Engineer: The target is a SpoIIAA-like protein from Cytophagales: MLIYESDYSIFKYDEENSIFSHIFKPATEDLDAEKFKKEMLIYLEYFEKYKPKRALVNNQEMQFIIVPKLQNWHAQNIFPKCIELGVELAAIVISPDLFAHISMEQLMEEEKSGAVTVKYFEDVDEATKWLIS

The starting nanobody, numbered sequentially along its chain, is: QVQLQESGGGLVQAGGSLRLSCAASGSTDNIFFMGWYRQAPGKQRELLASILGVSFTNYADSVKDRFTISRDNAKNTVYLQINSLKPEDTAVYYCNSAAYAGRRPIEDYWGQGTQVTVSS

Co-folded model of the target and the binder:
């Protein structure tokens, strides 16, 4: 079910499987740090509403480089709250843009506690299959 | 503005090692790429090693397994450990960084260079 759309993001929620999906859009090529933070704070508002056990992040169209300062901001302001709300699994569908992919991987690696199992996929169907397996 | 300051070069015997440092200061928030290049007299400048963000590294085949790039994020400093040095490694070594707005590259920064001389 589509629950949010902006120039940069689509959020979907599958209540049956408790999957919250964040789909990045091609306009992320021109995203900046301030707008990224805004998108992630909105993401957190929906995360608080649905308290999903499973997250899917679809980076197939994502081209934004998440620089180290922004990775640290996410680790301090977003990740701990998502974990507190009960997320257990995160499936990351990778970006074909190497810089965007590496920056997302580094963002995800900032979570050191092991509270969330993270896995990377090239294909959204394989990612979804893993989340519900 | 970003300023890059290299250090750690010098004269070393073949088979020896040096650790080069590149300290970054100024407006470093948008830097994602940092790299080490070298240029010998009469040669083109060549990329030796790079680091993306905090940890993802790449190496030129010519220096693979002898050189190691690393980063100290707390000090905004990137290092190049250069081992098993050969006379052909003699060059000026340059640090480089690149900043991005979104996916668009916005600026490259270069240090002054540090001389490495390897004697037989």

Analyst: Every structure and binding outcome here is a computational estimate, and none has been measured.

Engineer: Does G53N+F56N+Y100W strengthen the nanobody's hold on the target?

Analyst: No, predicted binding gets far weaker, so the starting design remains the reference. In its CDR2 loop, G53 grazes target P68 and Q106 and F56 rests on target I102, while Y100 in CDR3 lies against target I65 and F99. The variant has no reliable bound structure. Lost hydrophobic contact or added bulk could be responsible, but the swaps can't be separated.

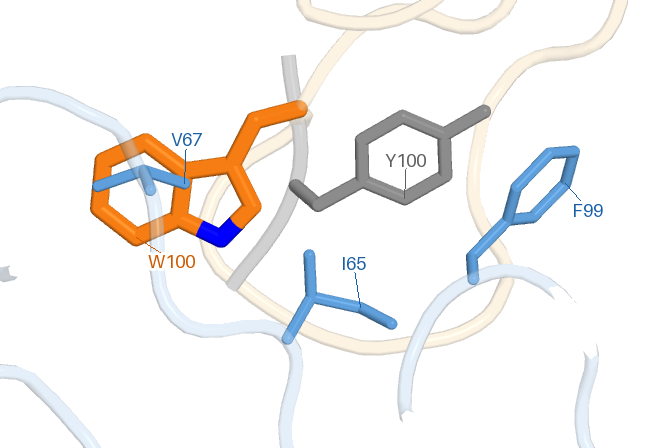
Y100W near target I65, V67 and F99, with the old side chain gray, the new one orange and target residues blue. In every panel, a dashed line is a polar contact in that particular model; the description keeps to bonds found in a majority of the models.

Engineer: Is F56T+R103N tolerated without loss of affinity?

Analyst: Yes, and predicted affinity even improves, making this the reference. T56 keeps the contact with target I102 and adds a hydrogen bond to Q106. In CDR3, R103 forms a salt bridge with target D97 and touches E29, Q63, I65 and F99. The shorter N103 gives up the salt bridge, E29 and F99, but hydrogen-bonds to D97 and Q63, and its backbone bond moves from E29 to Q63. Binder G102 also gains a backbone bond with target I65, and binder F33 meets F99. The loop may sit more snugly, though neither swap earns the credit alone.

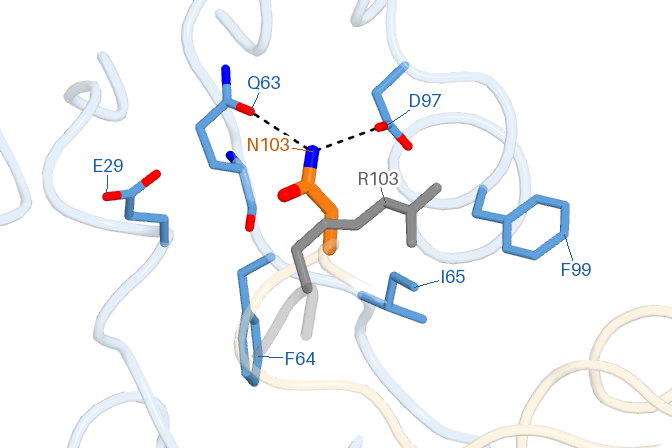
R103N among target E29, Q63, I65, D97 and F99.

Engineer: Does F32Q+S55D+Y100F make this a better binder?

Analyst: No, a much worse one by prediction, with no dependable placement on the target. In the reference, F32 of CDR1 nestles among target I65, V67, F99, I102 and S103, a largely hydrophobic patch that probably suits glutamine poorly. Y100F removes a hydroxyl beside target I65 and F99, and S55D adds charge at the edge of Q106, so the cause is uncertain.

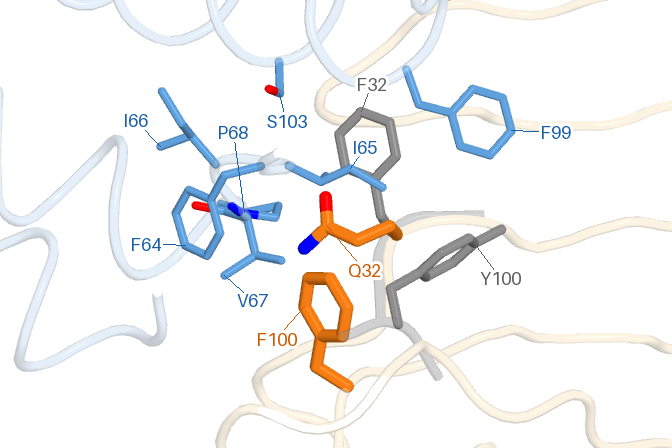
F32Q and Y100F overlaid on the reference pose, near target I65, V67, F99 and S103.

Engineer: Does F33G+L52F+S55D turn it into a better or a worse binder?

Analyst: A worse binder in the prediction, so the reference stands. G33 loses the ring that touches target F99. At binder position 52, phenylalanine keeps leucine's contact with F99 and backbone bond to Q106, but loses I102. D55 gains a hydrogen bond to Q106 while sitting near the target's similarly charged E109. Reduced hydrophobic contact plausibly outweighs the new bond.

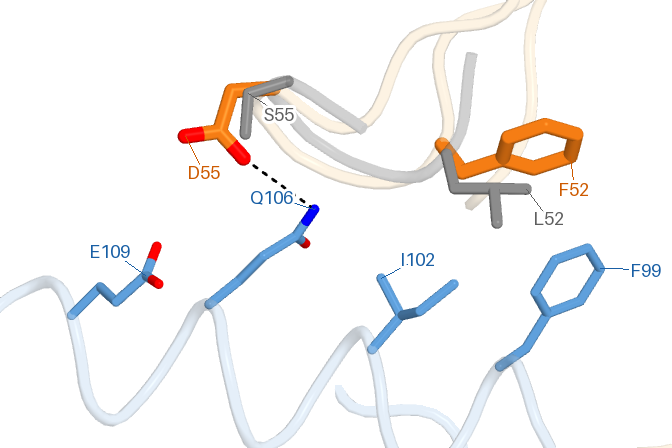
L52F and S55D with target F99, I102, Q106 and E109.

Engineer: Does S55E+G102A+N103Y strengthen the hold?

Analyst: No, computed binding weakens sharply, and no convincing complex emerges. In the reference, S55 only brushes target Q106, but G102 and N103 bond through their backbones to target I65 and Q63. Alanine restricts the shapes a backbone can take, and tyrosine is much larger than asparagine, so either might unseat CDR3.

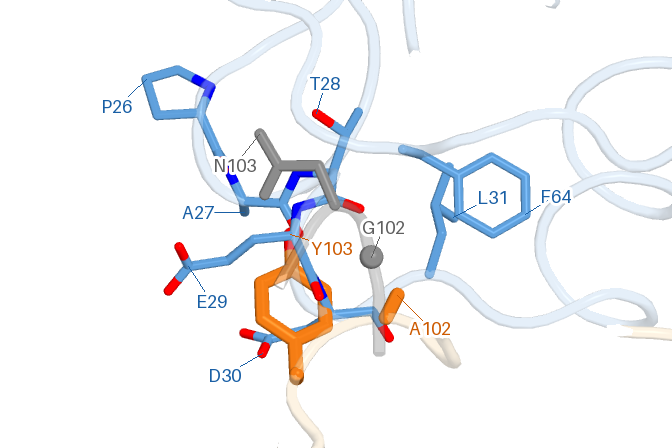
N103Y and G102A overlaid on the reference pose, near target E29, L31 and F64.

Engineer: Is S55G+T56P+Y100G tolerated?

Analyst: No, much of the predicted affinity is lost, along with any trustworthy pose. Proline lacks the hydroxyl that T56 offers target Q106, and together with the neighboring glycine it could reshape CDR2. Y100G also removes the ring lying against target I65 and F99. Any of these might contribute.

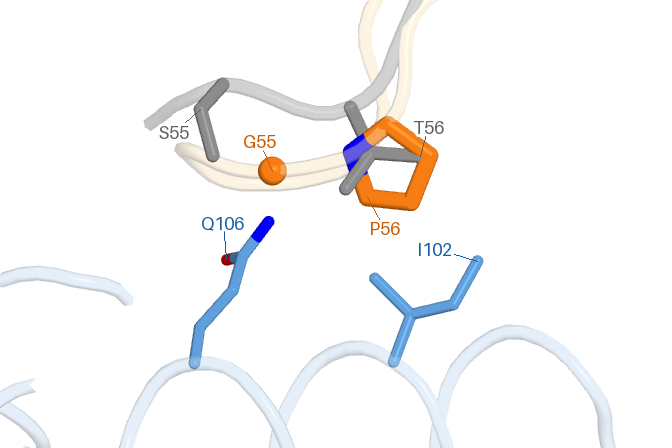
T56P and S55G overlaid on the reference pose, beside target I102 and Q106.

Engineer: Does S55T+N103W make a better binder?

Analyst: No, the model rates it far worse and can't place it reliably. S55T is a modest change at the fringe of target Q106. I suspect the tryptophan more, since it replaces a compact amide bonded to target Q63 and D97 with a large ring system, but it isn't tested alone.

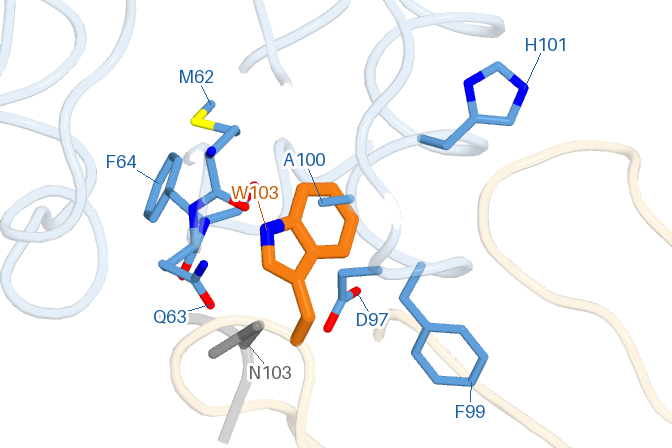
N103W overlaid on the reference pose, near target Q63, F64, D97 and F99.

Engineer: Is the binder better or worse with T28I+M34T+S55D?

Analyst: Better, as predicted, and all of these swaps carry into the new reference. Binder positions 28 and 34, in CDR1, make no consistent contact before or after, and D55 just skims target Q106, as serine does. Elsewhere, binder R104 gains a hydrogen bond to the backbone of target E29. The swapped residues' own contacts don't explain the gain. It does show that aspartate at 55, present in earlier weaker variants, can be accommodated.

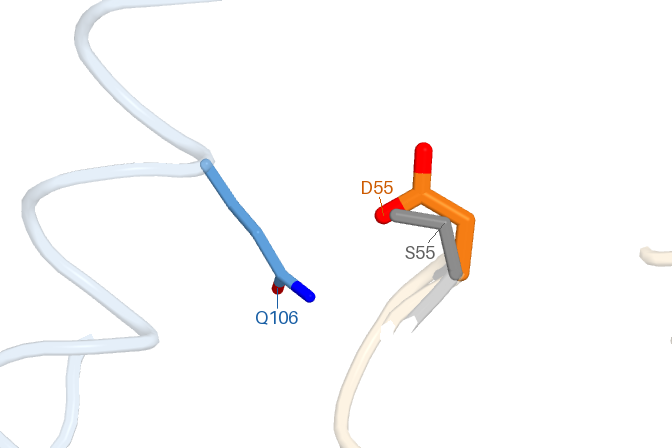
S55D beside target Q106.

Engineer: Does I31V+F32W+G102T tighten the grip on the target?

Analyst: No, modelled binding is far weaker, with no credible docked arrangement. Binder I31 only lightly touches target V67 and P68. Tryptophan may be too big for the space F32 fills around target I65, F99, I102 and S103, while branched threonine may disturb G102's backbone bond to I65.

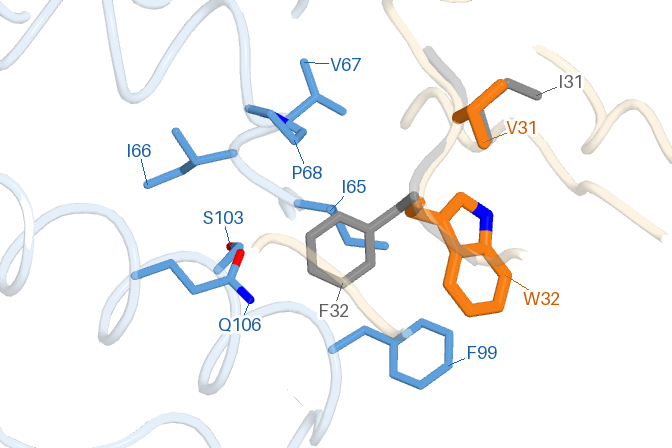
F32W and I31V overlaid on the reference pose, near target I65, V67, P68 and F99.

Engineer: Is F32H+D55N tolerated without losing affinity?

Analyst: No, expected affinity falls steeply and the binding position becomes uncertain. D55 has little contact to lose at target Q106, so suspicion falls on F32H. Histidine keeps a ring, but a smaller, more polar one, probably a poor match for target I65, F99 and I102.

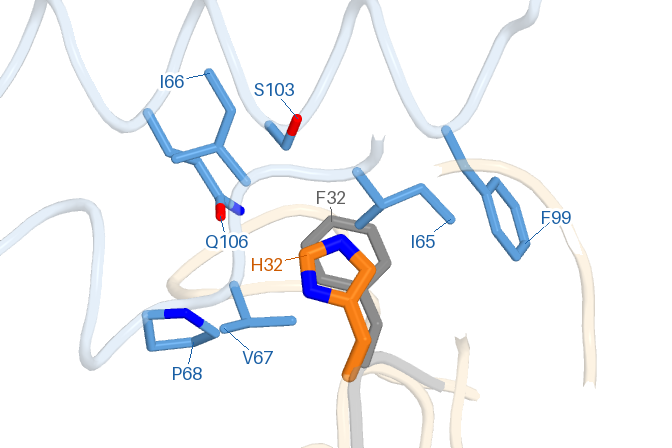
F32H overlaid on the reference pose, near target I65, V67, F99 and S103.

Engineer: Does G53N+N103D improve the binder?

Analyst: No, it's predicted to be much worse, and no pose is well supported. Aspartate resembles N103 in shape, but its side chain can't donate a hydrogen bond and would bring negative charge up to target D97. G53N also adds a side chain where glycine passes close to target P68 and Q106. Either could be costly.

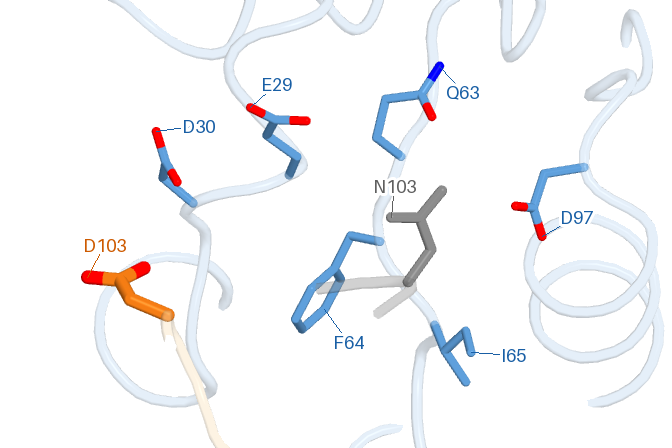
N103D overlaid on the reference pose, near target Q63, I65 and D97.

Engineer: Would L52V+N103D+R104G give a better or a worse binder?

Analyst: A far worse one in the model, without a dependable complex. Valine shortens the side chain reaching target F99 and I102, and glycine removes R104's means of bonding to the backbone of target E29. N103D again risks repelling target D97, which fits both its appearances without proving the point.

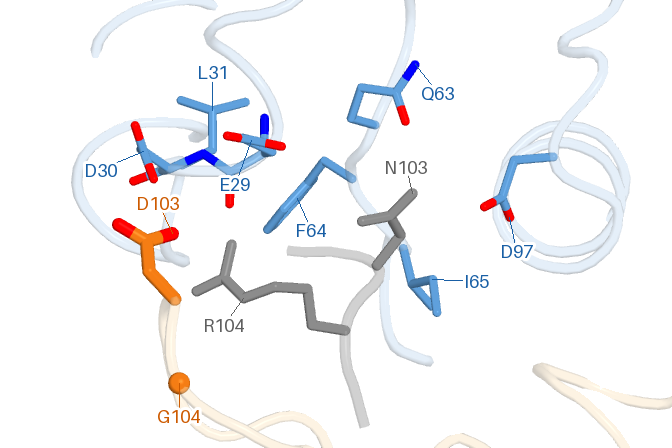
N103D and R104G overlaid on the reference pose, near target E29, Q63 and D97.

Engineer: Does G53E+G102F strengthen binding?

Analyst: No, predicted binding drops greatly, and the variant finds no clear seat. Both glycines lie close to the target, G53 by P68 and Q106, and G102 backbone-bonded to I65. Large side chains may crowd these spots or force the loops into other shapes.

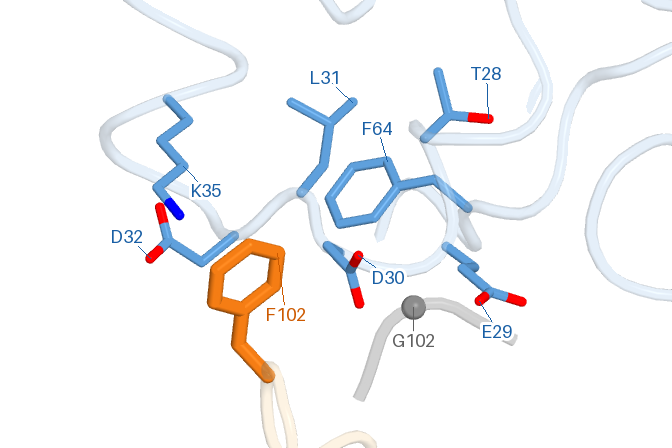
G102F overlaid on the reference pose, near target E29, D30, L31 and F64.

Engineer: Is N103R+P105G tolerated?

Analyst: No, computed affinity is far lower, with no reliable pose. The swap removes the asparagine bonded to target Q63 and D97, yet arginine does fit here in the starting design, so its size alone is an unlikely explanation. Binder P105 has no lasting target contact, but its rigid ring may hold CDR3 in a shape that glycine can't maintain.

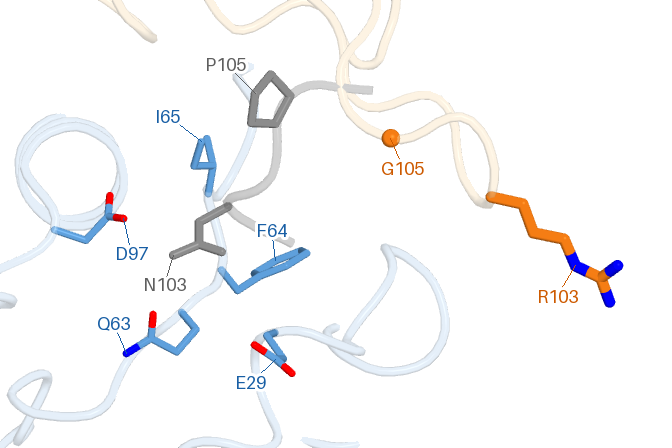
N103R and P105G overlaid on the reference pose, near target E29, Q63, I65 and D97.

Engineer: Does N30D+I31F+T56F make this a better binder?

Analyst: Yes, by prediction it does, and it becomes the reference. Binder N30 merely brushes target V67, whereas D30 forms a salt bridge with K69. Binder D29 gives up its own salt bridge to that lysine, gaining a backbone bond with it and contact with P68. F31, like isoleucine, only grazes target V67 and P68. F56 keeps target I102 but loses threonine's bond to Q106, which binder D55 now hydrogen-bonds instead. Binder L52 loses I102, and R104 loses E29. A better CDR1 fit around K69 may outweigh those losses, though no swap is isolated.

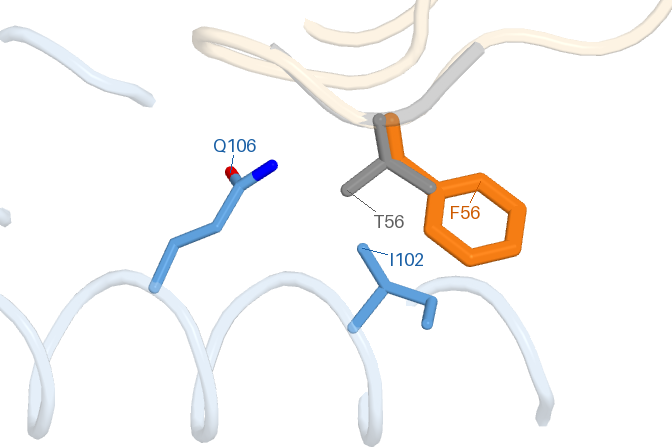
T56F beside target I102 and Q106.

Engineer: Which design comes out best overall?

Analyst: This reference, which carries T28I+N30D+I31F+M34T+S55D+R103N, with position 56 back to phenylalanine. It is predicted to bind far better than the start, with a confidently modelled interface. Its sequence is: QVQLQESGGGLVQAGGSLRLSCAASGSIDDFFFTGWYRQAPGKQRELLASILGVDFTNYADSVKDRFTISRDNAKNTVYLQINSLKPEDTAVYYCNSAAYAGNRPIEDYWGQGTQVTVSS

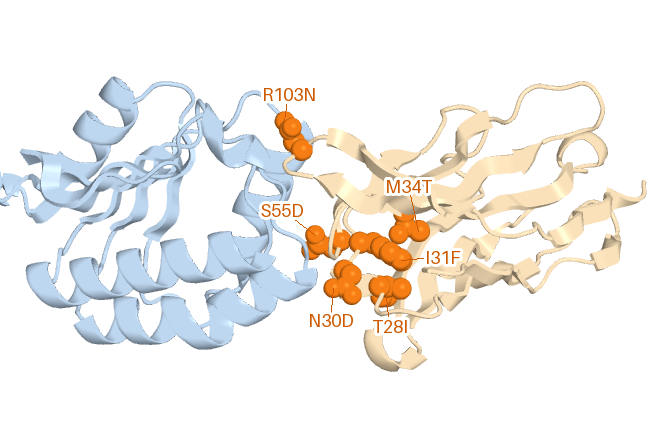
The whole final complex, with the target pale blue, the binder pale orange and side chains that differ from the start as orange spheres.

Engineer: What does this target want from a binder?

Analyst: The predictions favor hydrophobic cover over target I65, F99 and I102, supplied by binder F32, F33, L52, F56 and Y100. Every variant replacing F32 or Y100 fares far worse, while position 56 accepts phenylalanine or threonine.

Around that patch, they favor well-placed polar partners. Binder G102 and N103 make backbone bonds to target I65 and Q63, with the small, neutral asparagine also bonding to D97. Binder D29 and D30 meet target K69, the latter through its negative charge. The backbones of binder L52 and V54 bond to target Q106, as does D55, which is tolerated despite nearby E109.

They disfavor replacing binder G53 or G102, putting polar or oversized residues at 32, and putting large rings or negative charge at 103. Since swaps always come in combination, these are inferences from recurring patterns rather than isolated effects.